Biochemist: The target is an ASCH domain-containing protein from Xanthomonadaceae, possibly just one domain of it.

Its sequence: MLDPVLRTCGDETGRRRRDNEPPLSPEPTMDQSPAPLLTFVNPQFHAGRNLSVRRGSRWHGVAQARLQLPPGVPEITVPLTTQLRHFNTLTAADLADEHDPSCRTPEGLLAVLQQIYPGFQADETVTLVHFQMD

The starting nanobody: QVQLVESGGGVVQPGRSLRLSCAASGFTDDTIAIGWYRQAPGKQRELVASILLKIGLTNYADSVKGRFTISRDNSKNTMYLQMNSLKPEDTAVYYCATIELDEETDQFIFHWGQGTQVTVSS

Backbone model:
Amino acid sequence: MLDPVLRTCGDETGRRRRDNEPPLSPEPTMDQSPAPLLTFVNPQFHAGRNLSVRRGSRWHGVAQARLQLPPGVPEITVPLTTQLRHFNTLTAADLADEHDPSCRTPEGLLAVLQQIYPGFQADETVTLVHFQMD
Amino acid sequence: QVQLVESGGGVVQPGRSLRLSCAASGFTDDTIAIGWYRQAPGKQRELVASILLKIGLTNYADSVKGRFTISRDNSKNTMYLQMNSLKPEDTAVYYCATIELDEETDQFIFHWGQGTQVTVSS
């Protein structure tokens, strides 16, 4: 069962007193941390190529992600291909694989991004996050 | 903190209508979307309908397009799901949800109601 990411209210600040101790691992290790979780307002995908457009560059260069699926569906990990673009360079052809049909035109995508990201401007950098679904 | 209470479920015959309500309280200005989801016995929870709050953009699952309508009463912090032409395959527990964005992590955070049962049987 996949739970939504719970909101944490400001508790990450001021925690350094408990985290002041040095790590107990004195030598470097190969860190096999789980792939980051990619979440969606509408976690519905079509077979084949999918695209999600994200504000900024946070996702750029991320090689794989765990896709948030509806509760009761096991997470799957998929490779990502990412591309940085200025939003105002995007065309409908660039957006054809957007998993959300309302985001498959630049006009529709702008409206959605402005709803999701406060203050989003058409001259901002976005990351095109591509993934494959069987 | 966010509390969602669904109501309006019940047992109806195929072809009839129901209207579900979801009363929301305790949410913040960070809420970007609301939606209805459903889960049938032995199946996965699936999106039924969602709405982006500021622009009013709606999305529907293909299985309900043309039959179901999501709406919101801004003055009452209540959302609705009008379900027309109900079919036995619409039988499920229906959950309302609110969705927030954590901009720092680019994570969407769901808050769920407890659900209301809809049963469509002949």

Numbering each chain sequentially, where is the site?

Structural biologist: It spans the target's loop around Val41, its helix carrying Gln115 and Ile116, and a patch around its Arg54, Trp59 and Tyr117. Every structure and binding outcome here is computed, with nothing measured.

Biochemist: The binder's framework Ser50 hydrogen-bonds to target Asn42, and its CDR3 Leu101 rests against target Ile116 and Tyr117. Does the Ser50Arg, Leu101Pro mutant outperform the starting design, our reference?

Structural biologist: No, it is predicted to underperform. Arg50 forms a salt bridge with target Asp100, but Pro101 makes no lasting contact. Lost hydrophobic packing may outweigh the new charge pair, though neither change is isolated.

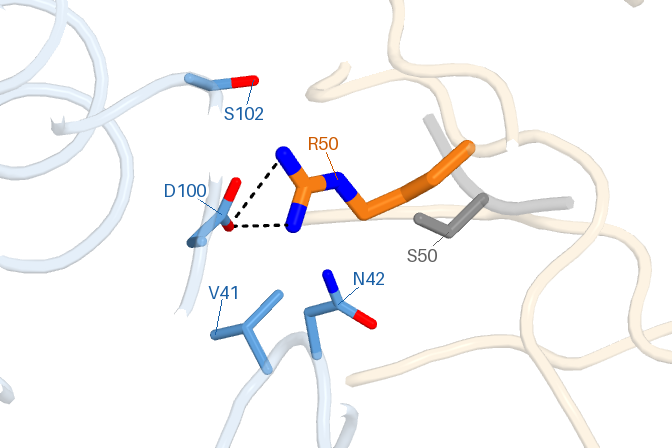
Ser50Arg, with the old side chain gray, the new one orange, and target Val41, Asn42, Asp100 and Ser102 blue. Dashes in these pictures mark polar contacts in a single prediction; the text goes by what most predictions agree on, which may be fewer bonds.

Biochemist: In CDR2, Leu52 touches target Val112 and Gln115. Does binding drop with Leu52Ile?

Structural biologist: Yes, predicted binding drops. Ile52 touches the same residues, so the contacts don't explain why.

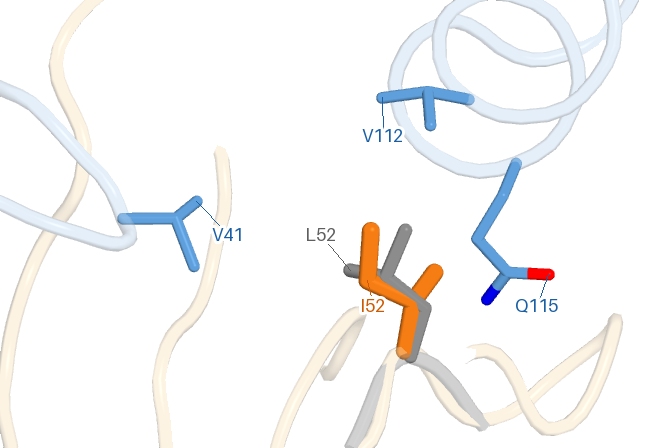
Leu52Ile beside target Val41, Val112 and Gln115.

Biochemist: CDR3's Ile99 leans on target Val41. Is Ile99Trp an upgrade or a downgrade?

Structural biologist: A predicted downgrade. Trp99 still meets that valine but finds no new partner, so its bulk may simply fit less well.

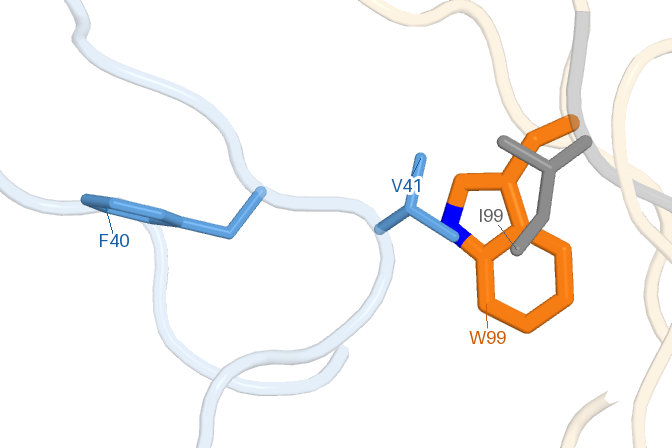
Ile99Trp beside target Phe40 and Val41.

Biochemist: CDR3's Asp106 forms a salt bridge with target Arg54 and hydrogen bonds with target Trp59 and Tyr117. Does Asp106Gly reduce binding?

Structural biologist: Yes, predicted binding falls sharply, and the nanobody cannot be placed reliably. Glycine has no side chain for those interactions, suggesting that the carboxylate anchors the loop.

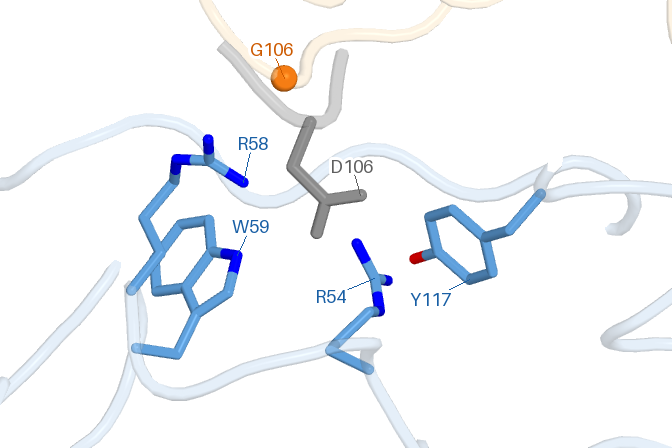
Asp106Gly laid onto the reference pose, with target Arg54, Trp59 and Tyr117.

Biochemist: Next door, Gln107 hydrogen-bonds to the backbone of target Leu37. What does Gln107Met do to the strength of the complex?

Structural biologist: Nothing notable is predicted, so the reference stays. Met107 only grazes target Leu37 and Thr39, so that hydrogen bond seems dispensable.

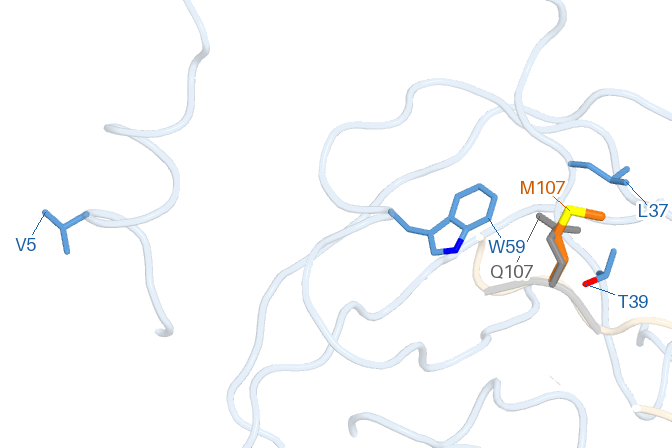
Gln107Met near target Leu37, Thr39 and Trp59.

Biochemist: Back at Ile99, against target Val41, does Ile99Asp outperform the reference?

Structural biologist: No, it is expected to underperform. Asp99 hardly reaches the valine, a poor partner for a charge. Since tryptophan also loses, a medium-sized hydrophobic residue seems to suit this position.

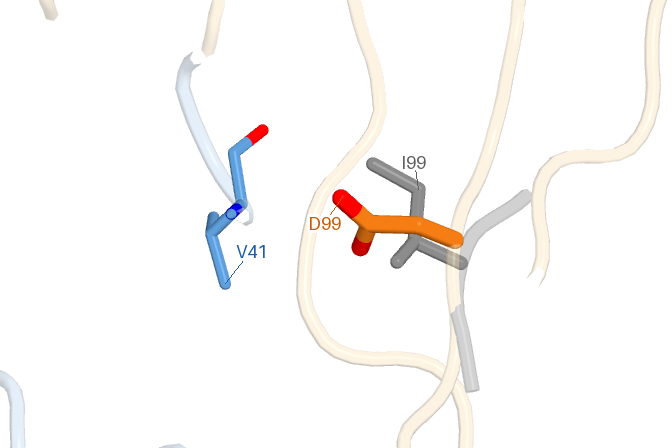
Ile99Asp beside target Val41.

Biochemist: CDR1's Ala33 brushes target Val41, while Asp106 holds target Arg54, Trp59 and Tyr117. Judge Ala33Val with Asp106Tyr: does binding drop?

Structural biologist: Yes, steeply in the prediction, with no trustworthy arrangement of the complex. Losing the carboxylate again is the likely cause, though Val33 may contribute.

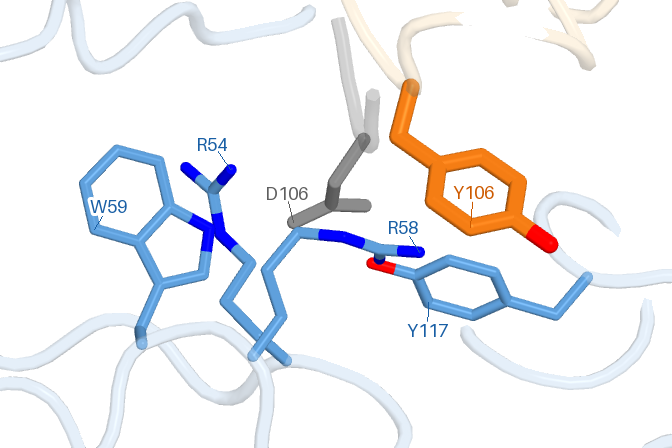
Asp106Tyr laid onto the reference pose, with target Arg54, Trp59 and Tyr117.

Biochemist: CDR3's Phe108 nestles against target Thr39, Phe40, Val41 and Ile116, its backbone hydrogen-bonding to that threonine. Its neighbour Ile109 has no consistent contact. Is Phe108Asp with Ile109Phe an upgrade or a downgrade?

Structural biologist: A large predicted downgrade, leaving the binding mode uncertain. Replacing a ring with a charge on this mostly hydrophobic patch is probably costly, but the two changes aren't separated.

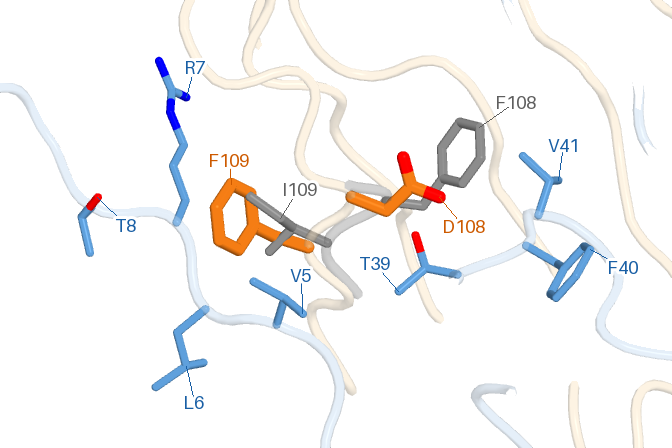
Phe108Asp and Ile109Phe laid onto the reference pose, with target Thr39, Phe40 and Val41.

Biochemist: Return to Leu52, against target Val112 and Gln115. Does Leu52Tyr reduce binding?

Structural biologist: No, it increases predicted binding, and this mutant becomes the reference. Tyr52 keeps those partners and adds target Val41 and Ile116, while binder Phe110 gains contact with target Phe40 and Val41. The ring plausibly fills the space between helix and loop better than an aliphatic chain.

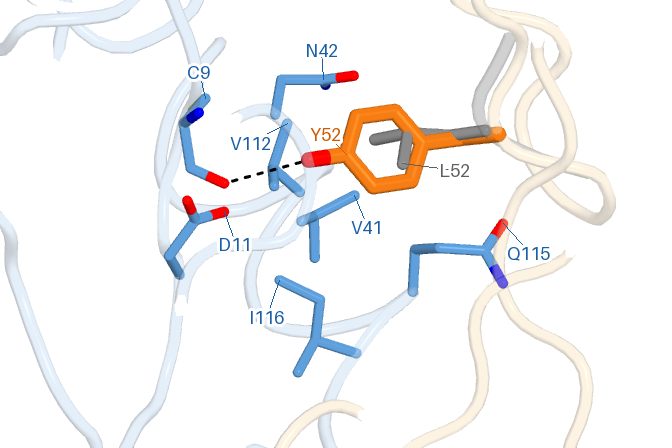
Leu52Tyr among target Val41, Val112, Gln115 and Ile116.

Biochemist: CDR2's Lys54 lies against target Gln115 and bonds to it through its own backbone, and CDR3's Phe110 has those new contacts. What do Lys54Thr and Phe110His do to the complex?

Structural biologist: They are predicted to strengthen it, and both join the reference. Thr54 keeps only the backbone bond. His110 touches target Val41 and hydrogen-bonds to its backbone, which may outweigh some lost framework packing, though this pair alone cannot assign credit.

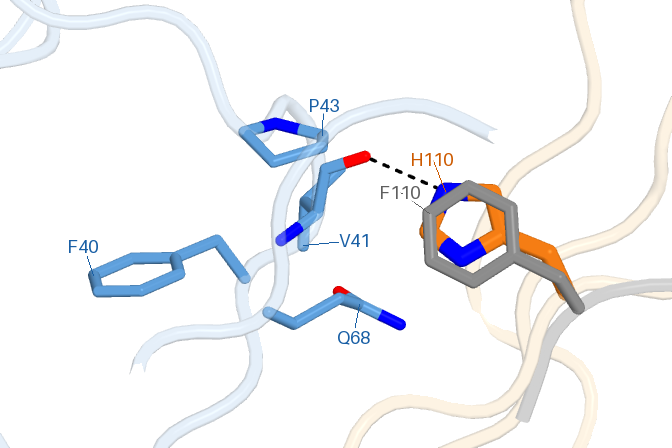
Phe110His near target Phe40, Val41 and Pro43.

Biochemist: CDR1's Ile32 touches target Ile116, and CDR2's Ile55 meets target Gln115 through packing and a backbone hydrogen bond. Does Ile32Pro with Ile55Leu outperform the reference?

Structural biologist: No, it underperforms in the model. Pro32 only skims target Gln115 and Ile116, and Leu55 keeps the packing without the bond. Either loss could loosen the hold on the helix.

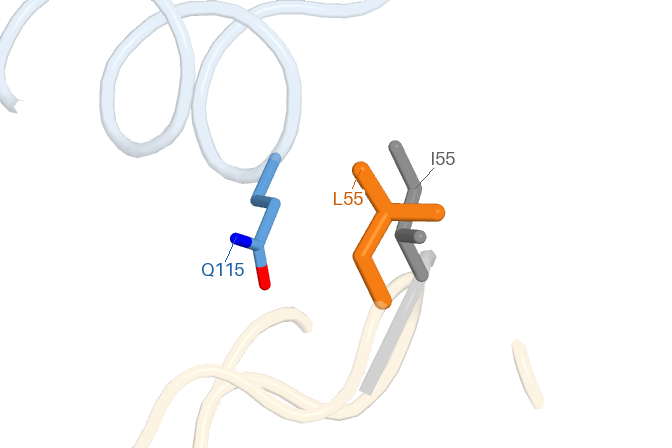
Ile55Leu beside target Gln115.

Biochemist: Ile32 sits on target Ile116, and CDR3's Thr105 grazes target Arg58. Does binding drop with Ile32Leu and Thr105Tyr?

Structural biologist: No, predicted binding holds steady, and the reference stays. Leu32 reaches target Val41, Gln115 and Ile116, while Tyr105 remains peripheral. Hydrogen bonds appear elsewhere, but binder Tyr52 loses target Ile116, so gains and losses may cancel.

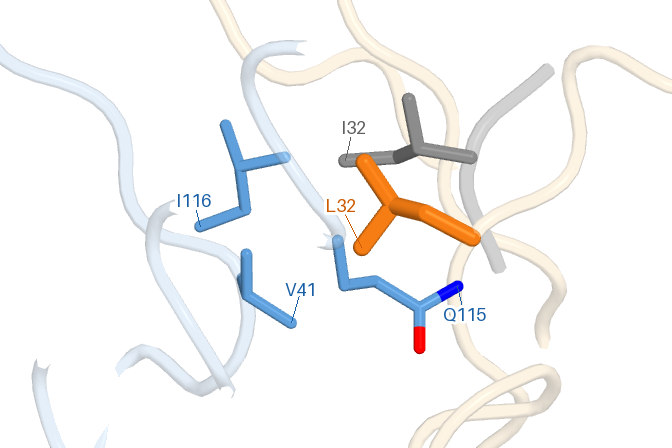
Ile32Leu beside target Val41, Gln115 and Ile116.

Biochemist: In the reference, Tyr52 covers target Val112, Gln115 and Ile116, and Thr54's backbone bonds to that glutamine. Is Tyr52Met with Thr54Lys an upgrade or a downgrade?

Structural biologist: A computed downgrade. Lys54 retains the backbone bond, whereas Met52 loses target Val112, making the missing ring the likelier cause.

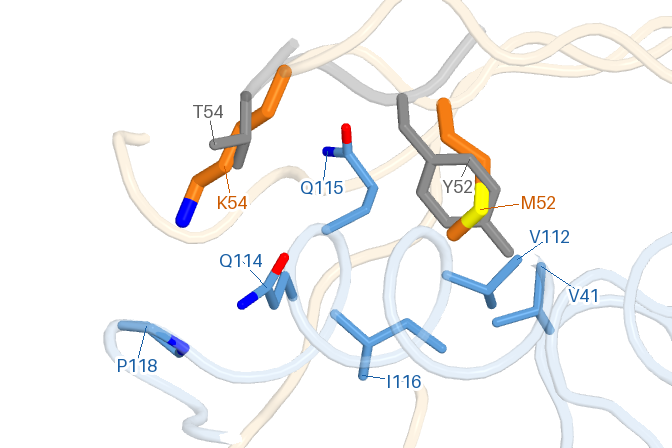
Tyr52Met and Thr54Lys near target Val112, Gln115 and Ile116.

Biochemist: Does Thr54Lys alone, at that backbone contact with target Gln115, reduce binding?

Structural biologist: No, predicted binding holds, and Thr54 stays. Lys54 keeps the bond and also lies against the glutamine. The side chain seems to matter little, pointing to Phe110His as the source of the earlier gain.

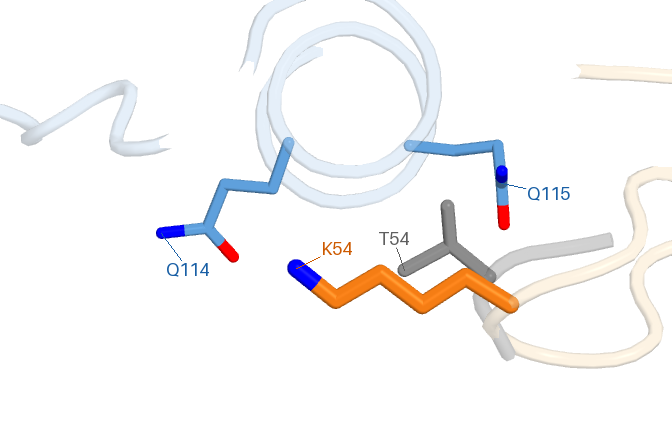
Thr54Lys near target Gln114 and Gln115, with the old binder laid onto the new pose.

Biochemist: His110 touches target Val41 and bonds to its backbone. What does His110Trp do to the complex?

Structural biologist: It weakens it greatly in the prediction. Trp110 still touches the valine, but the hydrogen bond disappears and the nanobody shifts. The larger ring probably cannot fit in a bonding orientation.

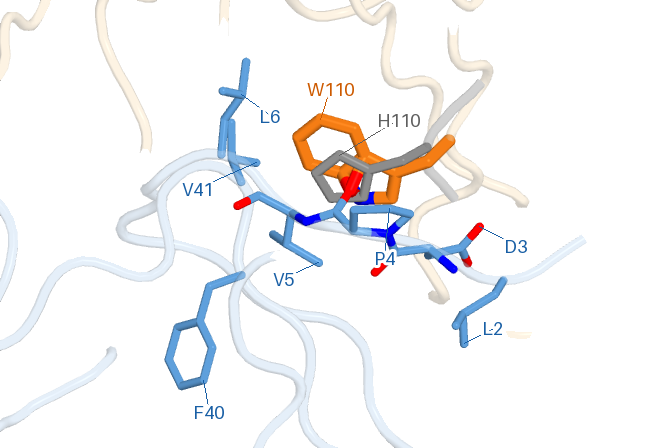
His110Trp near target Phe40 and Val41, with the old binder laid onto the new pose.

Biochemist: Take Tyr52 again, on target Val112, Gln115 and Ile116. Does Tyr52Met alone outperform the reference?

Structural biologist: No, it is predicted to underperform. Met52 again keeps only target Gln115 and Ile116, suggesting that a flexible chain covers this helix less well than a broad ring.

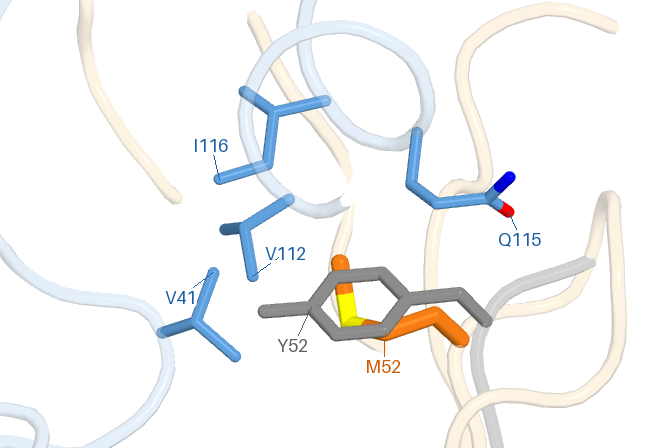
Tyr52Met among target Val41, Val112, Gln115 and Ile116.

Biochemist: Ile55 has its packing and backbone bond with target Gln115, and Gln107 hydrogen-bonds to target Leu37 and Thr39. Judge Ile55Leu with Gln107Ser: does binding drop?

Structural biologist: No, predicted binding climbs, and both are kept. Leu55 preserves its predecessor's contacts, while Ser107 merely brushes target Thr39. The backbones of binder Gly56 and Leu57 now bond to target Gln115 as Thr54's lets go. That rearrangement may explain the gain, though neither change is tested alone.

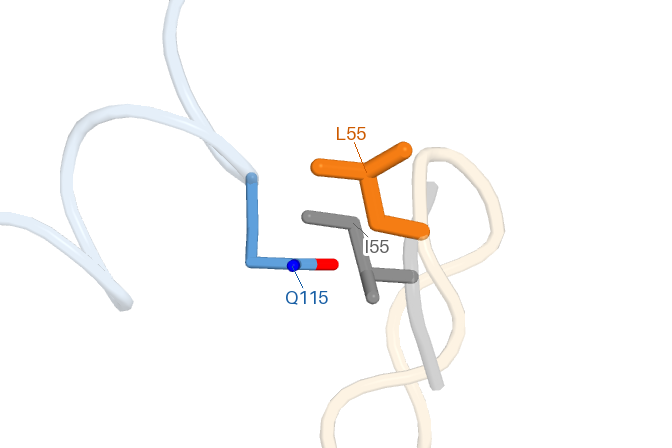
Ile55Leu next to target Gln115.

Biochemist: Which design is best overall?

Structural biologist: The one carrying Leu52Tyr, Lys54Thr, Ile55Leu, Gln107Ser and Phe110His. It is predicted to bind far better than the start, with a confidently modelled interface.

Its sequence: QVQLVESGGGVVQPGRSLRLSCAASGFTDDTIAIGWYRQAPGKQRELVASIYLTLGLTNYADSVKGRFTISRDNSKNTMYLQMNSLKPEDTAVYYCATIELDEETDSFIHHWGQGTQVTVSS

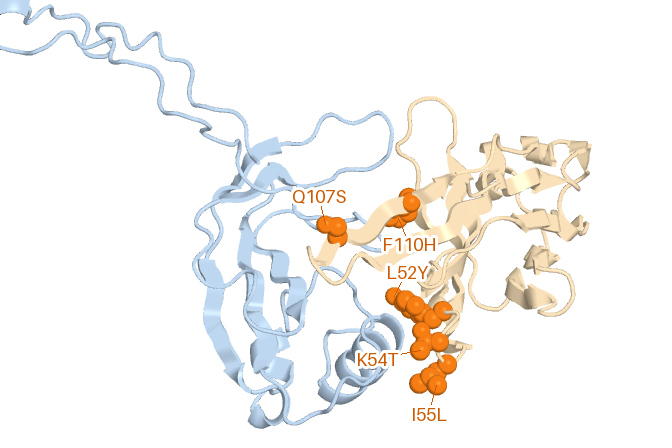
The final complex, with the target pale blue, the binder pale orange and the changed side chains as orange spheres.

Biochemist: So what does this target want from a binder?

Structural biologist: In CDR3, the predictions favor Asp106's carboxylate facing target Arg54, Trp59 and Tyr117, and probably Phe108's ring and Leu101 on the hydrophobic surface around target Ile116. Beside target Val41, they favor a moderate hydrophobic residue like Ile99 and a compact hydrogen-bonding ring like His110. In CDR2, they favor tyrosine at 52 against the helix and a backbone that bonds to target Gln115.

Binder positions 54 and 107 appear more forgiving. The predictions argue against removing the charge at 106, adding an acid at 99 or probably 108, placing tryptophan at 99 or 110, and giving up the ring at 52. Proline at 32 or 101 also looks risky, though each appears only alongside another change.